Nanobody variants against an SH2 domain of phospholipase C gamma-1

The target was an SH2 domain of human 1-phosphatidylinositol 4,5-bisphosphate phosphodiesterase gamma-1, also called phospholipase C gamma-1. The binder was a nanobody of 122 residues.

Target sequence: WYHASLTRAQAEHMLMRVPRDGAFLVRKRNEPNSYAISFRAEGKIKHCRVQQEGQTVMLGNSEFDSLVDLISYYEKHPLYRKMKLRYPI

Starting nanobody: EVQVVESGGGLVQPGGSLRLSCAASGFSSNSIITEIGWYRQAPGNQHERVAIIDDAGDTDYPDSVKGRFTISRDNAKNTGYLQMNSLKSEDTAVYYCATDILFRDRGLYEYWGQGTQVTVSS

Here is the predicted structure of the unmutated complex.
Amino acid sequence: WYHASLTRAQAEHMLMRVPRDGAFLVRKRNEPNSYAISFRAEGKIKHCRVQQEGQTVMLGNSEFDSLVDLISYYEKHPLYRKMKLRYPI
Amino acid sequence: EVQVVESGGGLVQPGGSLRLSCAASGFSSNSIITEIGWYRQAPGNQHERVAIIDDAGDTDYPDSVKGRFTISRDNAKNTGYLQMNSLKSEDTAVYYCATDILFRDRGLYEYWGQGTQVTVSS
């Protein structure tokens, strides 16, 4: 699910071709230590920025020990309304 | 209760300028606006995205408005802005602000304003 060289627009095109809510990927952003989770929810493509701060990663005001831990958390807990991350691409 | 309110629309001549505002309220300081987007809809058309800005300040625009429209945000006020310059008659539409708000306890939700009319006519 990790993509080192994928733009926002490319991620939107990839996810629009997968007609399954909960499809997702993680991409590296141009800013240092910055990533985005791009996902399909309710027929729309949404993006959340993840910032690495030292040894941890931040999604908004929520802190996680790693990207893997963050993704694992939202596979079990809703990220968008009642939707969880389900289908890595 | 989350509210998103647009303002700043109106009637303007071709070549003129308008500045739209989008104020979001009704959520705690533990929540973050992760993205502000401006969309427009003219009669008989689908919504067109005209600007987005994320919480890092990264922006994107379609070719139809690039170089003429500028999105910005003031995080202290939970407010987004759309500066529209060199307006054309084809920019006439209802302009909507959409905000994505990430809640610490509930995840991400999308909120839309009611829309503000922009009319460009000679």

The site on the target was rich in basic side chains. It comprised R8 and E12 in helical structure; R27, F39, K44, K46, C48, R49, L59 and S62 on strands; and R29, E31, G60, N61 and P78 through R81 in loops. Numbering is sequential along each chain and follows no antibody scheme.

All structures and changes in binding given here were computed, and none was measured. Each design was made by mutating the best nanobody so far, called the parent, and was compared with it.

The first design carried N30S in CDR1, where the asparagine made a backbone hydrogen bond with target N61. Applied to the parent, the mutation was predicted to be about neutral for binding, and it was not kept. Serine made the same bond, which probably depended little on the side chain.

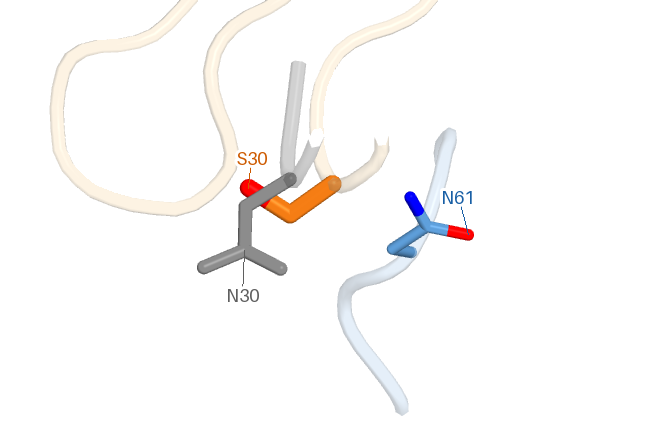
N30S beside target N61, with the old side chain gray, the new one orange and target residues blue. Throughout, dashed lines are the polar contacts of just the one model drawn; the text follows the consensus of the predictions, so the two can differ.

I32N in CDR1 was paired with D55W in CDR2. I32 had rested against target G60, and D55 had formed a salt bridge with target R49. Predicted binding after these mutations was slightly reduced, and the parent stayed. The tryptophan spread across target R29, A36, H47, C48 and R49, while N32 only grazed target G60 and N61. The added surface may not have repaid the lost charge pair and nonpolar contact, though neither mutation was tried alone.

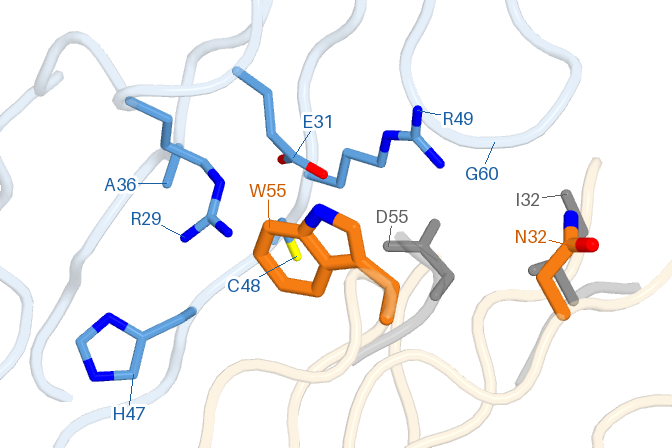
D55W and I32N with target R29, E31, A36, H47, C48, R49 and G60.

L102H and L108M changed two CDR3 leucines. L102 had touched target L59, while L108 lay against target C48 and Y80 and made main-chain hydrogen bonds with L79 and R81. The variant was predicted to bind about as strongly as the parent and was set aside. Those contacts survived, with histidine adding a hydrogen bond to target Y74 and methionine reaching target F39 and K46. Touching more of the target brought no evident benefit here.

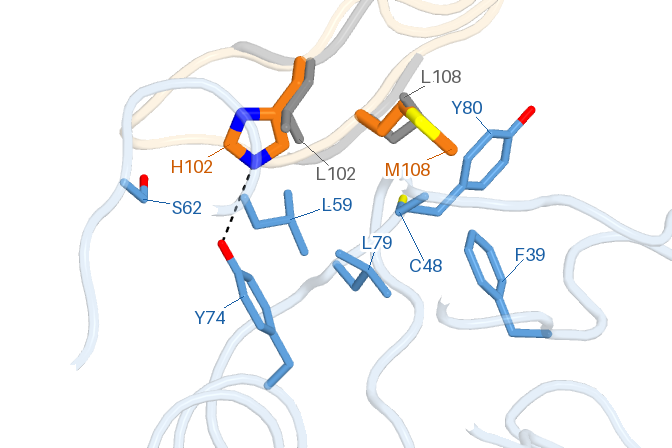
L108M and L102H among target F39, C48, L59, Y74, L79 and Y80.

The next design combined I32V, at the contact with target G60, and L108I, at the contact with target C48 and Y80. Tighter binding was computed, and this design became the parent. Valine still met G60. Isoleucine kept the main-chain bonds to target L79 and R81 and leaned against L79 and Y80. Elsewhere, binder E35 switched its salt bridge from target R8 to K46, and binder D54 paired with R8. A beta-branched residue at 108 might favor the extended backbone that such hydrogen bonding needs, but this design did not separate the two mutations.

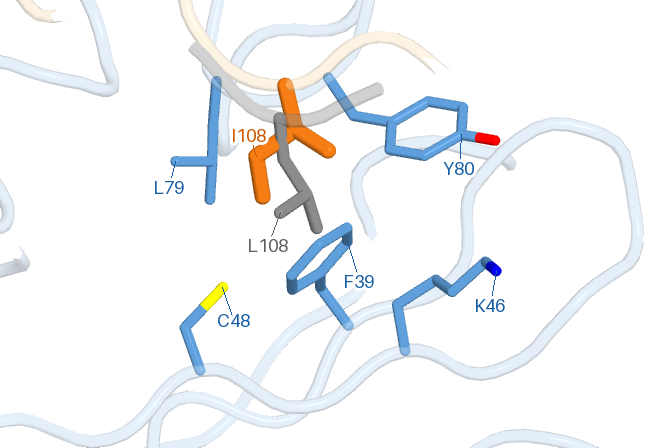
L108I with target F39, K46, C48, L79 and Y80.

A56G in CDR2 came with R104P in CDR3. Both old residues were at the fringe, A56 brushing target R29 and R49, and R104 brushing target S62. Applied to the parent, the pair slightly favored predicted binding, and both were carried forward. G56 lay loosely near target R29, E31 and R49, and P104 had no lasting contact. Binder E35 returned to target R8, and the binder's framework R49 regained a salt bridge with target E12. Since glycine widens the range of backbone angles and proline narrows it, loop shape was a plausible cause.

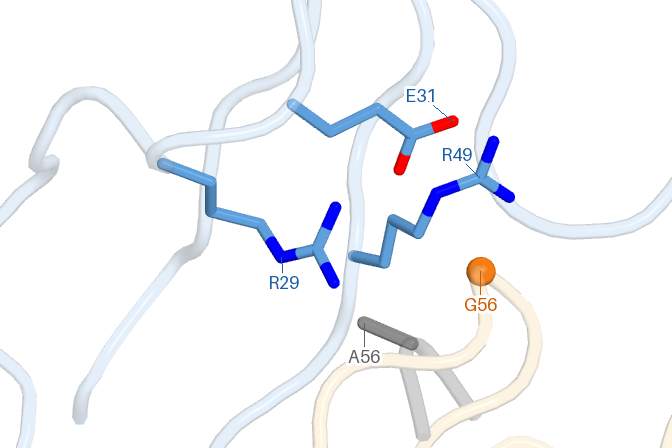
A56G near target R29, E31 and R49.

D100Y replaced a CDR3 aspartate that formed a salt bridge with target K46. Modelled binding after the mutation was reduced, so D100 stayed. The tyrosine lay against K46 but could not offset its charge. Binder E110 also lost its bridge to target K44 and sat near the acidic target E42, although it gained a hydrogen bond to target Y80. These lysines seemed to need acidic partners more than added bulk.

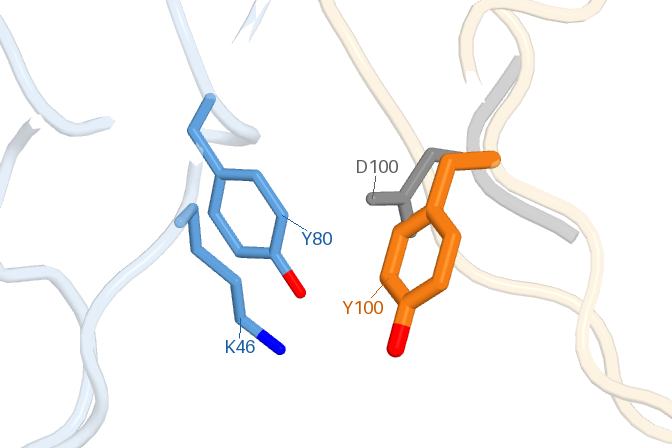
D100Y with target K46 and Y80.

N30S was then combined with the reversion I108L. N30 had its backbone bond to target N61, and I108 contacted target C48 and Y80 while bonding to the main chain of L79 and R81. The variant was predicted to bind less strongly than the parent and was dropped. Serine preserved the N61 bond. Leucine still touched C48 and Y80 but lost the bond to R81, which made position 108 the likelier cause.

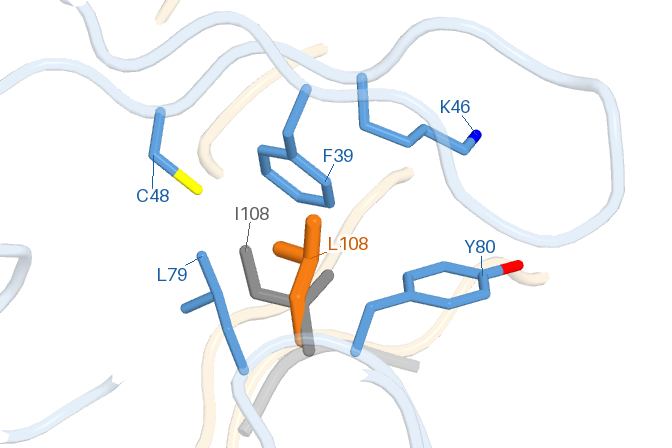
I108L with target F39, K46, C48, L79 and Y80.

N30S was also made alone on this parent, again at the backbone contact with target N61. Essentially unaltered binding was computed, and the parent was retained. The bond persisted, and binder S29 also bonded to N61. By comparison, the preceding loss could be assigned to I108L, suggesting that the position of the side-chain branch mattered at 108.

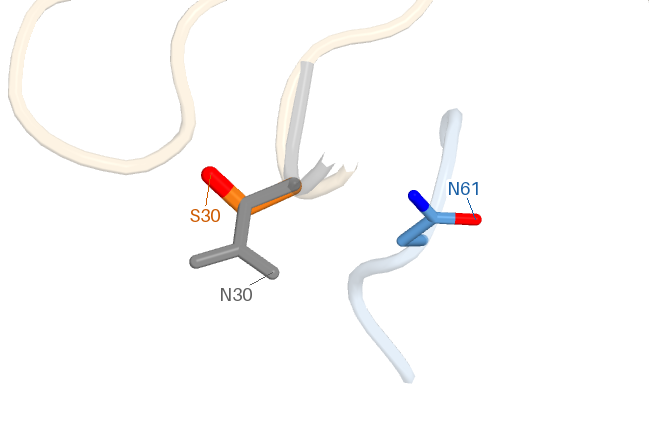
N30S next to target N61.

Another CDR1 design joined S28T to N30S. S28 had no persistent contact with the target, while N30 bonded to target N61. Applied to the parent, the pair was roughly neutral for predicted binding and was not adopted. T28 likewise found no partner, and the N61 bonds matched those seen with N30S alone. The extra methyl group apparently had nothing to engage.

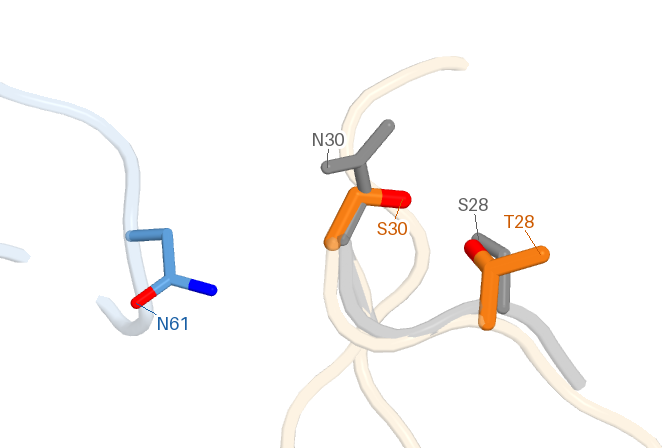
N30S and S28T with target N61.

G56A restored the alanine in CDR2, where glycine had only skimmed target R29, E31 and R49. Predicted binding after this reversion was reduced, and glycine stayed. The methyl group pressed against target R49, while binder I52 lost contact with target R8 and binder R49 lost its bridge to target E12. New salt bridges from binder E35 and D54 evidently did not compensate. This isolated a benefit of G56, perhaps because it let CDR2 settle better against the target.

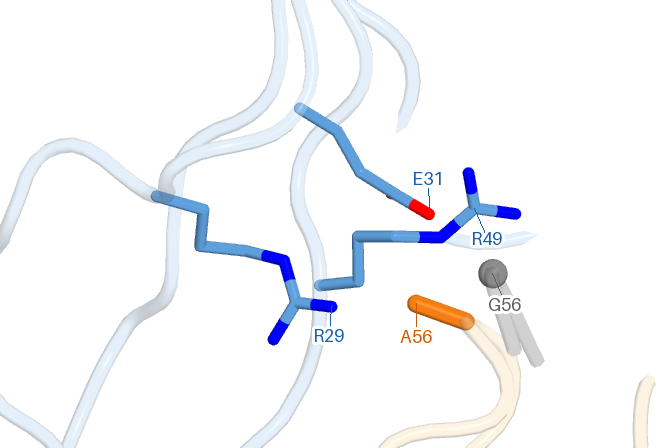
G56A near target R29, E31 and R49.

D105G and R106E altered neighboring CDR3 residues. D105 had no stable target contact, and R106 only brushed target P78 and R81. The variant was expected to bind less strongly than the parent, and neither mutation was kept. G105 came lightly against target Y73, and E106 remained as peripheral as the arginine. The contacts did not explain the loss.

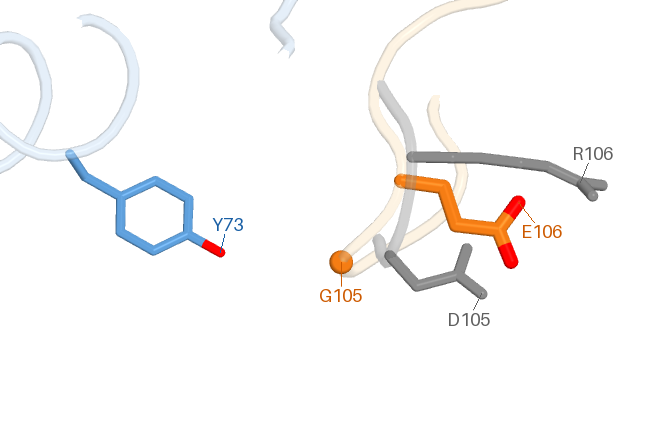
R106E and D105G with target Y73.

D58E lengthened a CDR2 acid that lay against target R29 and formed a salt bridge with it. Slightly tighter binding was computed, and the design became the parent. Glutamate made the same kinds of contact, with no change elsewhere. Its extra methylene may have let the carboxylate meet the arginine at a more comfortable angle.

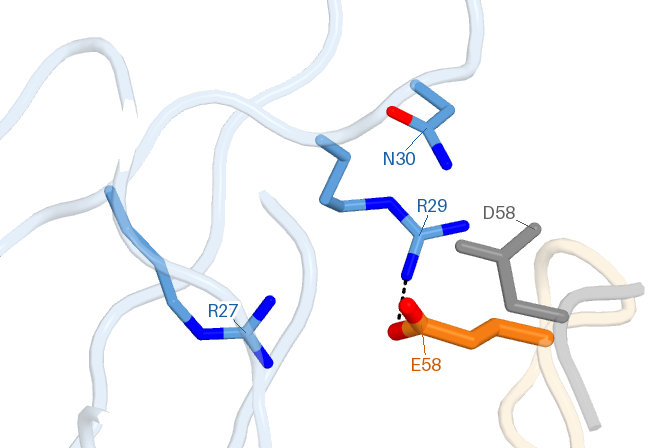
D58E with target residues R27, R29 and N30.

S29N in CDR1 was tried with E110I in CDR3. S29 had a backbone hydrogen bond with target N61, and E110 formed salt bridges with target K44 and K46. Applied to the parent, the mutations disfavored predicted binding and were discarded. N29 kept the bond, whereas I110 traded the bridges for nonpolar contact with target K46 and Y80. The missing charge was the likelier cause, even though binder E35 picked up a bridge to K46.

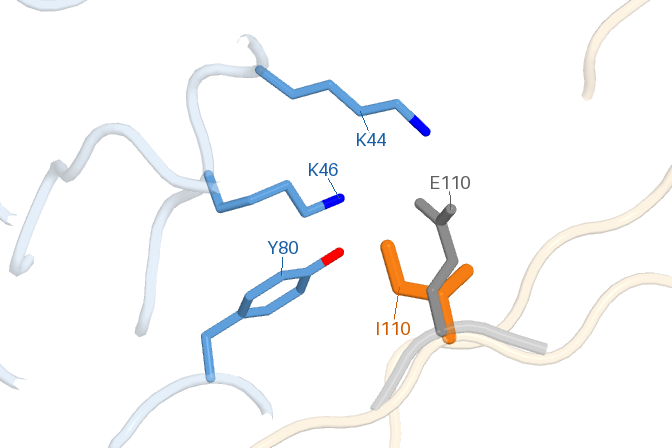
E110I with target K44, K46 and Y80.

E110Y changed only that glutamate, the partner of target K44 and K46. Predicted binding after the mutation was greatly reduced, and E110 stayed. Tyrosine hydrogen-bonded to target E42 and lay against target Y80 and R81, but the salt bridges from this position were gone. Together with the isoleucine design, this suggested that neither aliphatic nor aromatic contact could replace the negative charge.

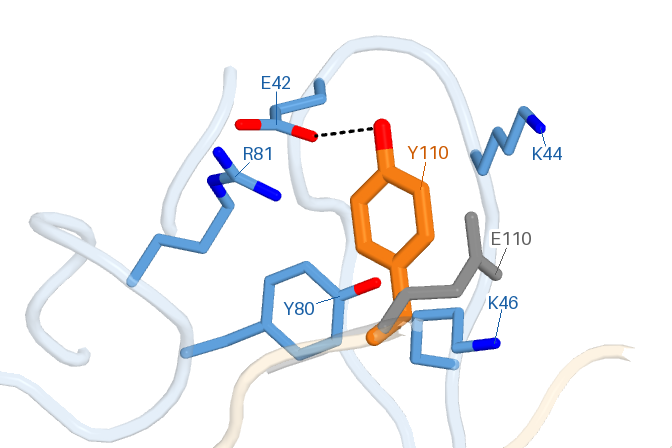
E110Y among target E42, K44, K46, Y80 and R81.

R106D replaced the CDR3 arginine that lightly touched target P78 and R81. The variant was predicted to bind less strongly than the parent and was not kept. Aspartate made the same marginal contacts, but binder I52, D55 and I108 lost their packing with target R8, R49 and C48, respectively. Both designs with an acid at 106 had now fared worse despite the basic site, possibly through an indirect effect on how CDR3 sat.

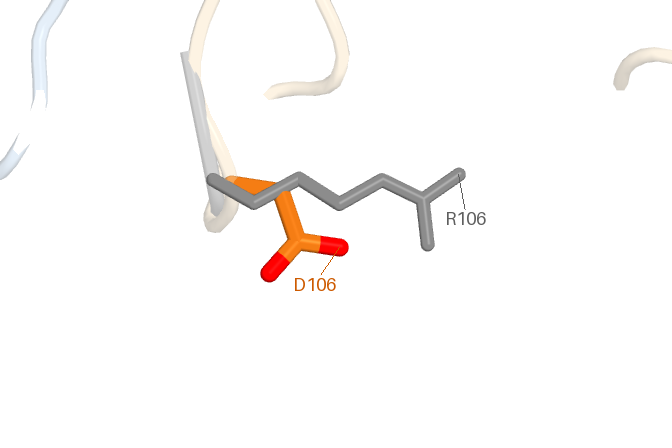
R106D, with no target residue near enough to be drawn.

S31H changed a CDR1 serine that just reached target N61. Essentially unaltered binding was computed, and the parent stood. Histidine made no sustained contact with the target, so this position probably contributed little.

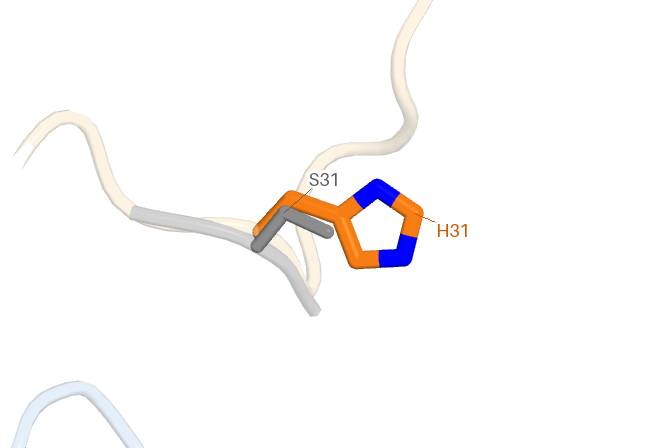
S31H, with no target residue close enough to show.

The best design overall was the D58E variant, which carried I32V, A56G, D58E, R104P and L108I relative to the start. It was predicted to bind far better than the starting nanobody, with moderate confidence in the modelled interface.

Final nanobody: EVQVVESGGGLVQPGGSLRLSCAASGFSSNSVITEIGWYRQAPGNQHERVAIIDDGGETDYPDSVKGRFTISRDNAKNTGYLQMNSLKSEDTAVYYCATDILFPDRGIYEYWGQGTQVTVSS

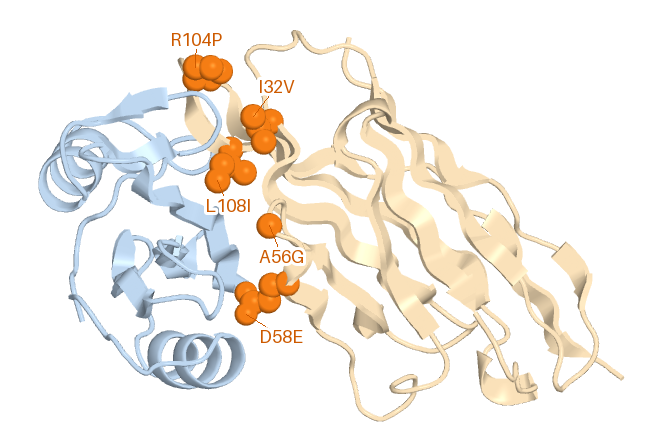
The whole final complex, with the target pale blue, the binder pale orange and the side chains that differ from the start as orange spheres.

Taken together, the predictions favored a binder that met this target's basic residues with well-placed acids. The clearest cases were binder E110 against target K44 and K46, and binder D100 against K46. Binder D54 and E58 paired with target R29, with glutamate slightly preferred at 58. Binder E35 paired with target R8 and binder R49 with target E12, though these pairings came and went and were never tested directly.

The predictions also favored isoleucine over leucine at binder position 108, lying against target C48 and Y80 with its main chain bonded to L79 and R81, and glycine over alanine at binder position 56. Binder V32, I52, L102 and Y109 supplied contact with target G60, R8, L59 and R81, respectively, although the separate value of V32, like that of P104, was not established. Binder positions 28, 30 and 31 tolerated the mutations tried. The changes to avoid were bulky neutral residues in place of the acids at 100 and especially 110, and an acid in place of the binder's R106.